An antibody Fv against a Spirochaetota carrier domain-containing protein

We start with an antibody Fv that sits across the N-terminus, neighbouring helices and a loop of its target, a carrier domain-containing protein from Spirochaetota.

The target sequence, possibly just one domain of that protein, is: MNPSEKDIEQFIIIRDIISKVTKINKDEIMINSRLYEELKVDPFYSAEIKLLIEEAFHVAINDIEVMNVANIRDIIEIVNEYLQSPDSDFD

The starting Fv is: VH: QVQLVQSGAEVKKPGASVKVSCRASGYTFTDFYISWVRQAPGQGLEWMGWIFISERIPDYSQKLQGRVTMTTDTSTNTVYMELRTLQSDDTAVYYCARDPPESVDPYSELYEDVWGQGTTVTVSS VL: DVVMTQSPLSLPVTLGQPASISCRSSQSRRRSDANADRNWFQQGPGQSPRRLIYKLSNRASGVPDRFSGSGSGTDFTLKISRVEAEDVGVYYCMQVYNLLFTFGGGTKVEIK

Predicted structure:
Amino acid sequence: MNPSEKDIEQFIIIRDIISKVTKINKDEIMINSRLYEELKVDPFYSAEIKLLIEEAFHVAINDIEVMNVANIRDIIEIVNEYLQSPDSDFD
Amino acid sequence: QVQLVQSGAEVKKPGASVKVSCRASGYTFTDFYISWVRQAPGQGLEWMGWIFISERIPDYSQKLQGRVTMTTDTSTNTVYMELRTLQSDDTAVYYCARDPPESVDPYSELYEDVWGQGTTVTVSS
Amino acid sequence: DVVMTQSPLSLPVTLGQPASISCRSSQSRRRSDANADRNWFQQGPGQSPRRLIYKLSNRASGVPDRFSGSGSGTDFTLKISRVEAEDVGVYYCMQVYNLLFTFGGGTKVEIK
Repeated sequence: MNPSEKDIEQFIIIRDIISKVTKINKDEIMINSRLYEELKVDPFYSAEIKLLIEEAFHVAINDIEVMNVANIRDIIEIVNEYLQSPDSDFD
Repeated sequence: QVQLVQSGAEVKKPGASVKVSCRASGYTFTDFYISWVRQAPGQGLEWMGWIFISERIPDYSQKLQGRVTMTTDTSTNTVYMELRTLQSDDTAVYYCARDPPESVDPYSELYEDVWGQGTTVTVSS
Repeated sequence: DVVMTQSPLSLPVTLGQPASISCRSSQSRRRSDANADRNWFQQGPGQSPRRLIYKLSNRASGVPDRFSGSGSGTDFTLKISRVEAEDVGVYYCMQVYNLLFTFGGGTKVEIK
């Protein structure tokens, strides 16, 4: 049983972005911590966090997909779906 | 020789906590992940969570979130799994397991699953 | 939320004959080819589990070549080309998806 090293690296990047923007201690931010209910992330910061994630991963995330994000695991799934496509080619 | 040695059997009352240790030897402890899996009597395997040791990043099953904590002591190469607020349906054999990282050559002798011997935890009144 | 359904639950087999165990994941995200890692584990009587197959079809170290894995979509299969007495035990499928680990319910293989 081996968790994906890529997904762990993505978690670390996203966690550190959230910590930087919100000033929440990164040791309190877990993969399945609920961003709004548990971590009390102020929705005011959501647009900045989204832009920093988009910049870090070179993706453009749809605002509708962001509405249903509960935790960082949801963000990792969204990012991986954009990075890998059956059509595969923005290049 | 790669080994995971777990602490001994425990008998607990409902509402108590248990802390099971898993001591690793024969490899570089911080290069690997440790998973915890439990098996109730006559039941299948249930994943509890894993911990990435070098960064101390845990992830827990949704069912156990809030009741389980996984920690490490790198001075003794030991992972701990603590399960709180025990109930009778937490009676199980608890296993720790080490998985090789993706960077290890799949044909190397180091590329193998390693499992602890299991720790029986019995929760009864 | 994912359920892994194994079939059959019990598999009596004759020595030297083939055996096949199926697993189905209740949910698939197919926007990417490589989102799920499909595994098979074996647990002999009174023993710790061991991994047989990882990443759908790769045999783990020390696993005999009579074991093979295959599949597509949400369905995947473990095959034993010729069952030996040491193959008795319970077999579990397992999926890793989005850092979540899910075991199937198990298939008990017995010699009849």

Every structure here is modelled, and every binding effect is predicted from those models rather than measured. Antibody residues carry H: for the heavy chain or L: for the light chain, and target residues have no prefix. Numbering runs sequentially along each chain.

The target's M1 tucks between the two antibody chains, with its backbone hydrogen-bonded to H:D99. Nearby, H:W50, H:I57 and L:L99 cover a hydrophobic patch made of P3, I8, F11, I12 and I31. Charge matters too: H:D59 forms a salt bridge with R73, while L:R29 and L:R31 pair with E77 and E81. This design is our first baseline, and each round is built on and compared with the best design so far.

Round 1 makes the substitutions L:R31N and L:L99N, and the pair is a large predicted loss for binding. The arginine pairs with E81, and the leucine lies against P3, D7, I8 and I31. The variant cannot be placed reliably, so we can only infer the cost of removing a charge and putting a polar amide on a mostly greasy surface.

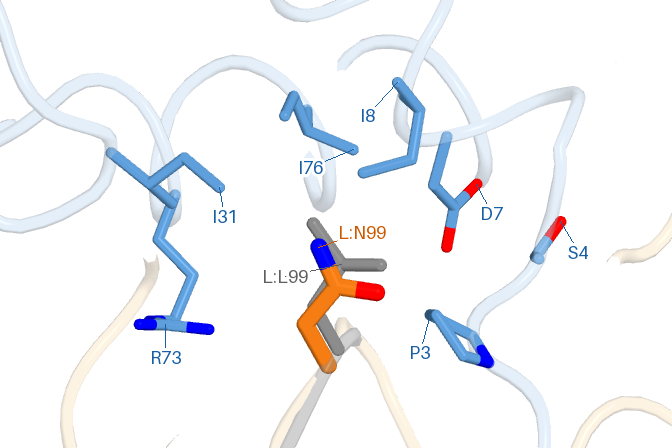
L:L99N is overlaid on the earlier pose near P3, D7, I8 and I31, with the old side chain gray, the new one orange and target residues blue. Only one of the repeated predictions is pictured each time, with dashes for its possible hydrogen bonds; only those that persist from model to model count as bonds in the text.

Round 2 tries H:I57L with H:D59E, which the prediction classes as affinity-reducing. In the baseline, H:I57 touches F11, I12 and I31, and H:D59 pairs with R73. Both substitutions preserve chemical character, so branching or length may matter here, though there is no dependable pose to confirm it.

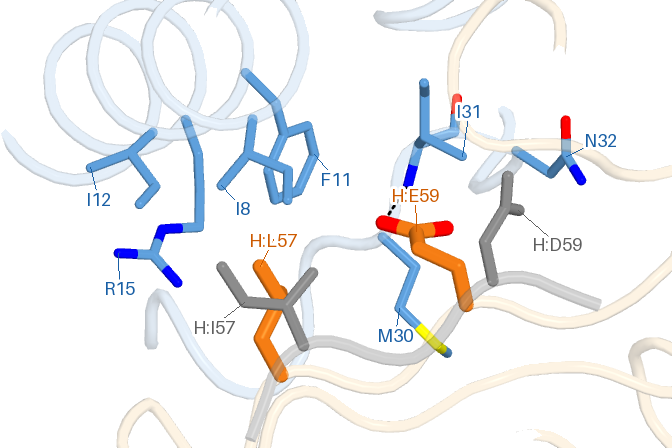
H:I57L and H:D59E are shown near F11, I12 and I31.

Round 3 brings L:R31H and L:L100Q, and here's the deal with this variant: it is predicted to bind better. The histidine trades the E81 salt bridge for hydrogen bonds to E77 and E81, and rests against E77. The glutamine lies along R73 as the leucine does, and may be a more suitable neighbour for a charged group. Elsewhere, H:S35 engages M1 and H:Y33 reaches N2. We cannot divide the credit, and both substitutions enter the baseline.

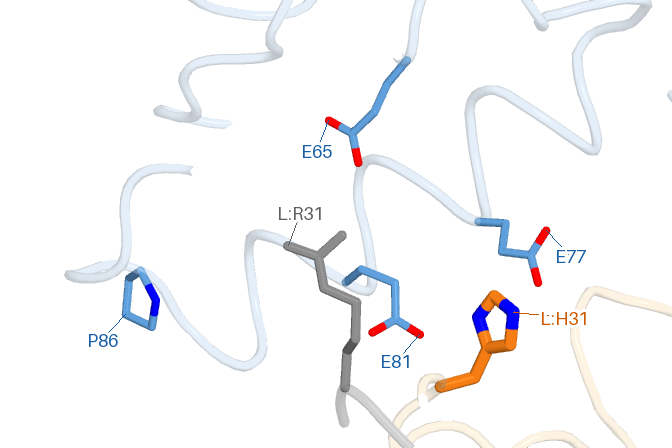
L:R31H is shown with E77 and E81.

In round 4, H:R56D with H:D99F is a large computed loss for binding. H:R56 has no lasting contact, but H:D99 holds the backbone of M1. A phenyl ring cannot supply the carboxylate's hydrogen bond and may crowd the terminus, although the variant's pose is too uncertain to show this.

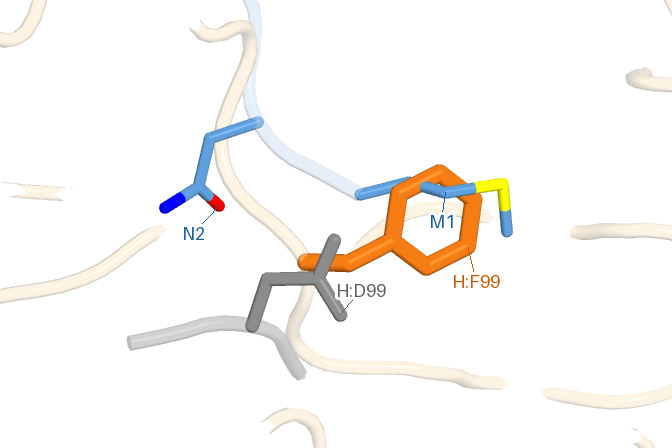
H:D99F is overlaid on the earlier pose beside M1 and N2.

Round 5 combines H:I57N, H:A97V, L:H31G and L:S32G, and the predicted classification is strongly affinity-reducing. Again we have no trustworthy pose. Asparagine puts a polar group where isoleucine covers F11, I12 and I31, and valine adds bulk near M1. The glycines remove side chains facing E77, E81 and Q84, and could loosen their loop. Any of these might contribute.

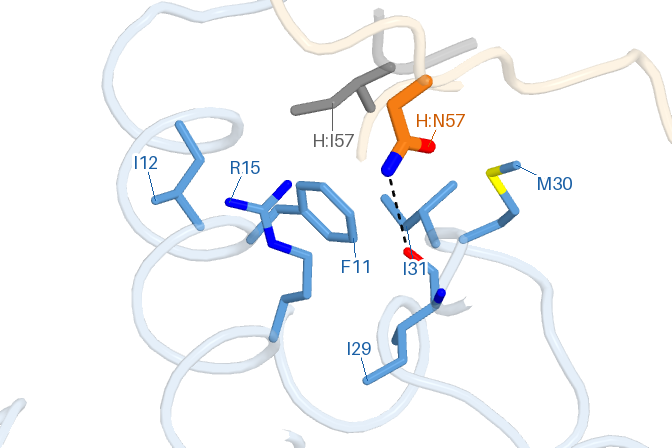
H:I57N is shown near F11, I12 and I31.

Round 6 pairs H:R56D with H:D59M, and this variant is expected to bind much worse. Position H:56 stays out of steady contact. The methionine settles against F11 and I31 but gives up the R73 salt bridge, and H:S35 and H:Y33 lose contacts at the N-terminus. The added hydrophobic contact apparently does not pay for what is lost, even with H:Q62 now bonding to R73.

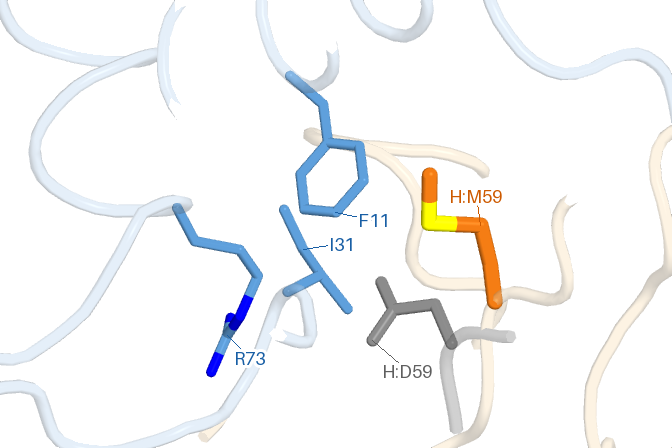
H:D59M is shown with F11, I31 and R73.

In round 7, H:I57V with H:P58G is a predicted loss for binding. The smaller valine keeps F11 but lets go of I12 and I31. The glycine loses proline's contact with M30, and H:W50 also comes away from I31. Thinner coverage of the hydrophobic patch is the likely explanation.

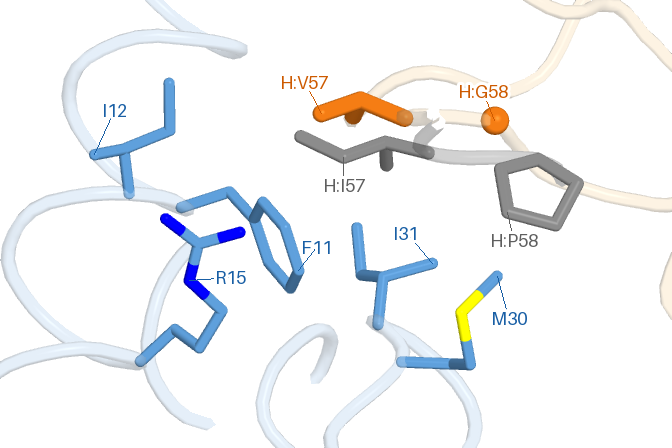
H:I57V and H:P58G are shown near F11, I12, M30 and I31.

Round 8 makes H:F52L and L:L99F, a mutant computed to be affinity-enhancing. On the heavy chain, leucine only grazes I8, where phenylalanine rests against it. On the light chain, the new ring keeps D7, I8 and I31 and extends to I76. Fuller packing there is a plausible reason, though the substitutions are not tested apart. Both join the baseline.

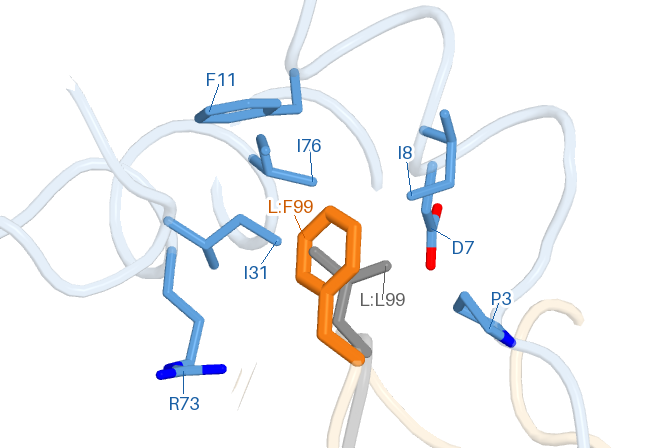
L:L99F is shown among D7, I8, I31 and I76.

Round 9 changes the third heavy-chain binding loop with H:E102D, H:Y111D, H:E112G and H:D113T, and the upshot is that predicted binding is about the same. The aspartate at H:102 stays against E5 but loses a backbone hydrogen bond and a close approach of like charges, effects that may cancel. The other positions have no persistent contact before or after. We keep the existing baseline.

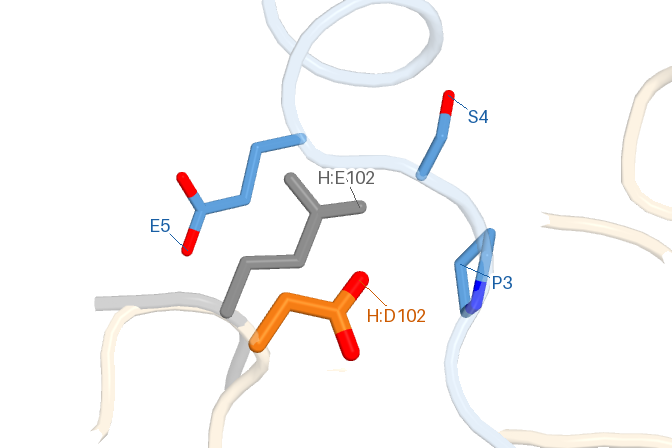
H:E102D is shown beside P3, S4 and E5.

In round 10, the set H:P58L, H:E102D, L:R29L and L:A36T is a predicted gain for binding. This time H:D102 hydrogen-bonds to N2 and the backbone of E5, despite lying close to E5's negative charge. H:L58 gives up M30, and neither light-chain position holds the target before or after.

The surroundings adjust as well: H:I57 gains I8, L:H31 leans on E81 and L:A34 meets Q84, while some contacts with M1 and R73 disappear. Since H:E102D also appears in the neutral round 9, the benefit may come from its companions or from the combination. All four substitutions are carried forward.

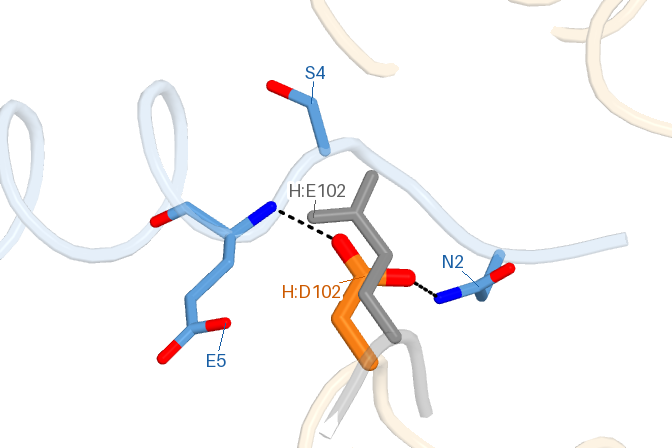
H:E102D is shown beside N2, S4 and E5.

Round 11 tests H:D59T with L:Y97A, and the prediction is sharply reduced affinity. Threonine loses the R73 salt bridge and only brushes I31, while alanine loses the tyrosine's hydrogen bond and packing with E77. A new salt bridge from H:R56 to D27 seems to be inadequate compensation.

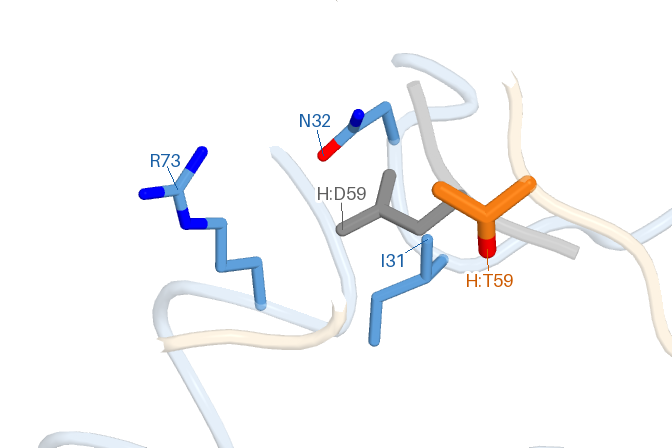
H:D59T is shown with I31, N32 and R73.

Round 12 introduces H:S103K and L:N98I, and here's the deal: the variant is modelled to bind worse. The lysine, like the serine, hardly reaches the target. The isoleucine keeps R73 and E77 and adds I76, but bonds to R73 through its own backbone, having no amide side chain. Meanwhile H:D102 loses its bond to N2, and L:Y97 its packing on E77. Those losses may outweigh the added packing.

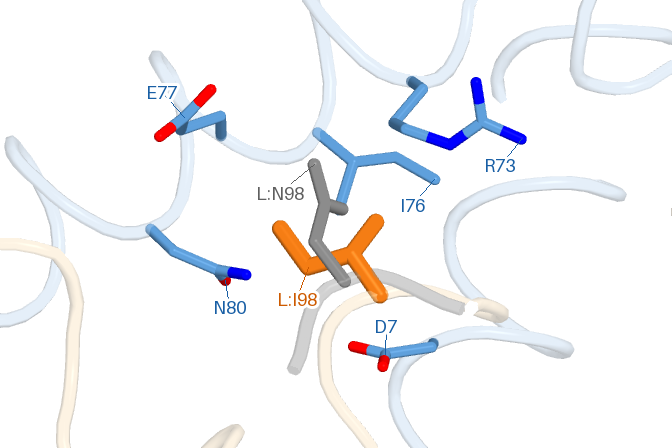
L:N98I is shown near R73, I76 and E77.

In round 13, L:F99L with L:F101D is a computed loss for binding. The leucine picks up P3 but loses I8 and I76. L:F101 spans M1, N2 and P3, whereas aspartate touches only M1. Both rings appear to offer a breadth of nonpolar surface that their replacements lack.

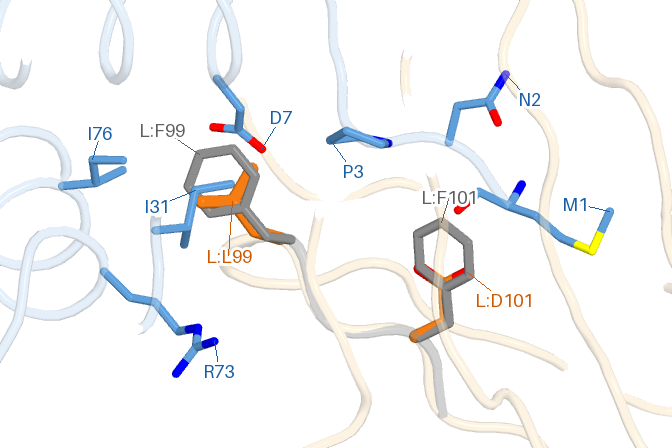
L:F99L and L:F101D are shown with M1, N2, P3, I31 and I76.

Round 14 makes H:D59S and L:N35L, which the computation classes as strongly affinity-reducing. Serine gives up the R73 salt bridge, and leucine stays against N80 but cannot keep asparagine's hydrogen bond to K6. Methionine, threonine and serine at H:59 have now each accompanied a large predicted loss. That points to the salt bridge, though another substitution is always present.

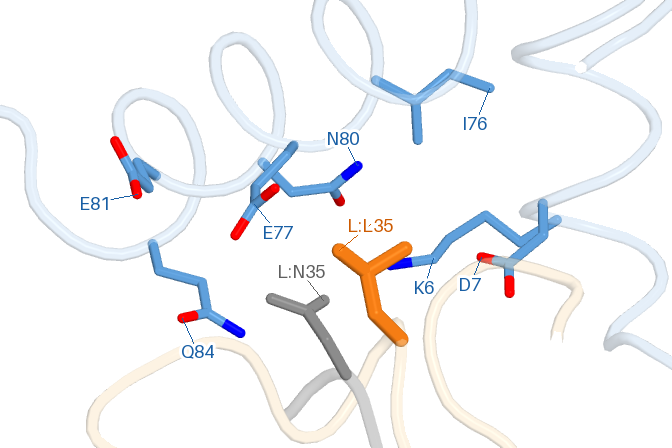
L:N35L is shown near K6 and N80.

Round 15 gives us L:F99T with L:Q100W, and this variant is predicted to bind much worse. Threonine touches P3 and I31 and hydrogen-bonds to R73, but abandons D7, I8 and I76. Tryptophan lies along R73 like glutamine, with no new partner for its extra bulk. A small polar residue at L:99 probably leaves the patch underfilled.

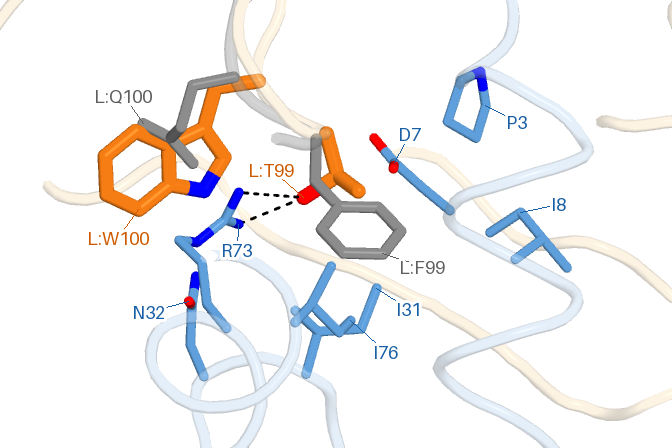
L:F99T and L:Q100W are shown among D7, I8, I31, R73 and I76.

Round 16 restores starting residues through H:L58P, H:D102E, L:F99L and L:Q100L, and together they are a large predicted loss for binding. Proline regains M30, and L:L100 still meets R73. However, H:E102 loses the hydrogen bonds to N2 and E5, L:L99 loses I31 and I76, and H:I57 slips off I8 and I31. The damage seems to be spread over both the N-terminus and the hydrophobic patch.

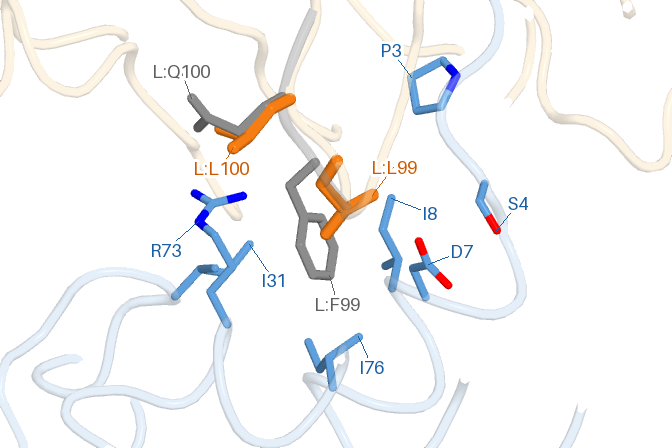
L:F99L and L:Q100L are shown near I8, I31, R73 and I76.

Round 17 combines H:W50L, H:D99V, L:H31Y and L:Q100E, and the computed verdict is greatly reduced affinity. The tyrosine adds contacts with Q84 and S85, and the glutamate forms a salt bridge with R73. But H:L50 loses tryptophan's hold on P3, I8 and I31, H:V99 releases M1, and the pose shifts. New contacts on the light chain apparently cannot replace these central ones.

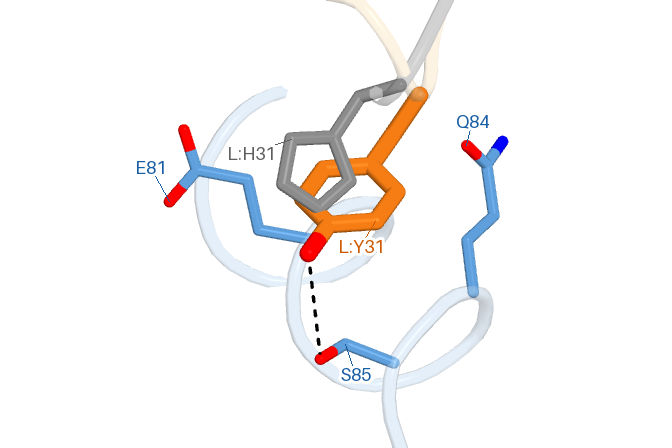
L:H31Y is shown with E81, Q84 and S85.

Round 18 makes H:P100F, H:S103T, L:F99L and L:F101K, and the story here is much worse predicted binding. Position H:100 loses its backbone hydrogen bond to N2, while H:103 remains marginal. The leucine falls short of I76, and the lysine keeps none of phenylalanine's contacts with M1, N2 and P3. H:Y33 and H:W50 also leave P3, suggesting that the grip on the N-terminus loosens broadly.

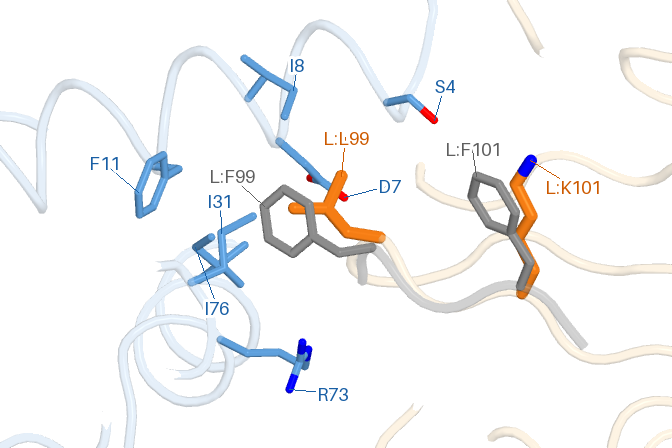
L:F99L and L:F101K are shown with D7, I8, I31 and I76.

The best design is therefore the one from round 10, predicted to bind far better than the start and with a confidently modelled interface. It carries H:F52L, H:P58L, H:E102D, L:R29L, L:R31H, L:A36T, L:L99F and L:L100Q.

Its sequence is: VH: QVQLVQSGAEVKKPGASVKVSCRASGYTFTDFYISWVRQAPGQGLEWMGWILISERILDYSQKLQGRVTMTTDTSTNTVYMELRTLQSDDTAVYYCARDPPDSVDPYSELYEDVWGQGTTVTVSS VL: DVVMTQSPLSLPVTLGQPASISCRSSQSLRHSDANTDRNWFQQGPGQSPRRLIYKLSNRASGVPDRFSGSGSGTDFTLKISRVEAEDVGVYYCMQVYNFQFTFGGGTKVEIK

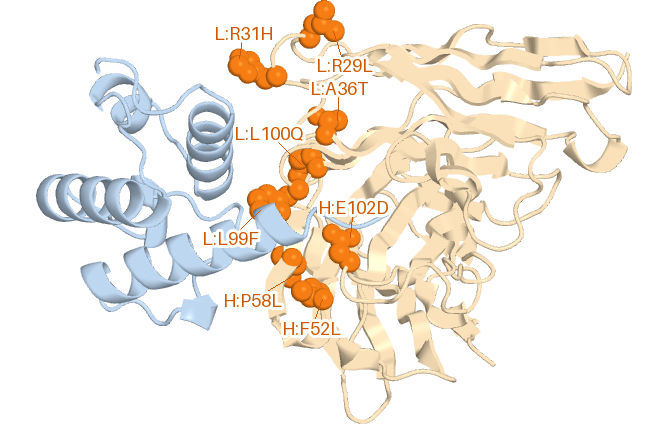
The final complex is shown with the target pale blue, the binder pale orange and side chains that differ from the start as orange spheres.

So what does this target want? The substitutions always come in groups, so the preference at any one position is an inference. At the N-terminus, the predictions favor a hydrophobic pocket between the chains for M1, an aspartate at H:99 to hold its backbone, and aromatic rings at L:101 and H:33 against N2 and P3. The backbone of H:P100 and a short acid at H:102 supply further hydrogen bonds.

On the patch around I8 and I31, they favor substantial nonpolar side chains: tryptophan at H:50, isoleucine at H:57 and phenylalanine at L:99, which also reaches I76. Around it they favor well-placed polar partners, most consistently aspartate at H:59 for R73, along with L:N98 for the R73 backbone, L:Y97 for E77 and L:N35 for K6. Histidine at L:31 and glutamine at L:100 are favored as a pair.

The predictions argue against shrinking the hydrophobic anchors or making them polar, putting a charge at L:101, and replacing the aspartates at H:59 and H:99. In these models, extra contacts elsewhere do not make up for losing those anchors.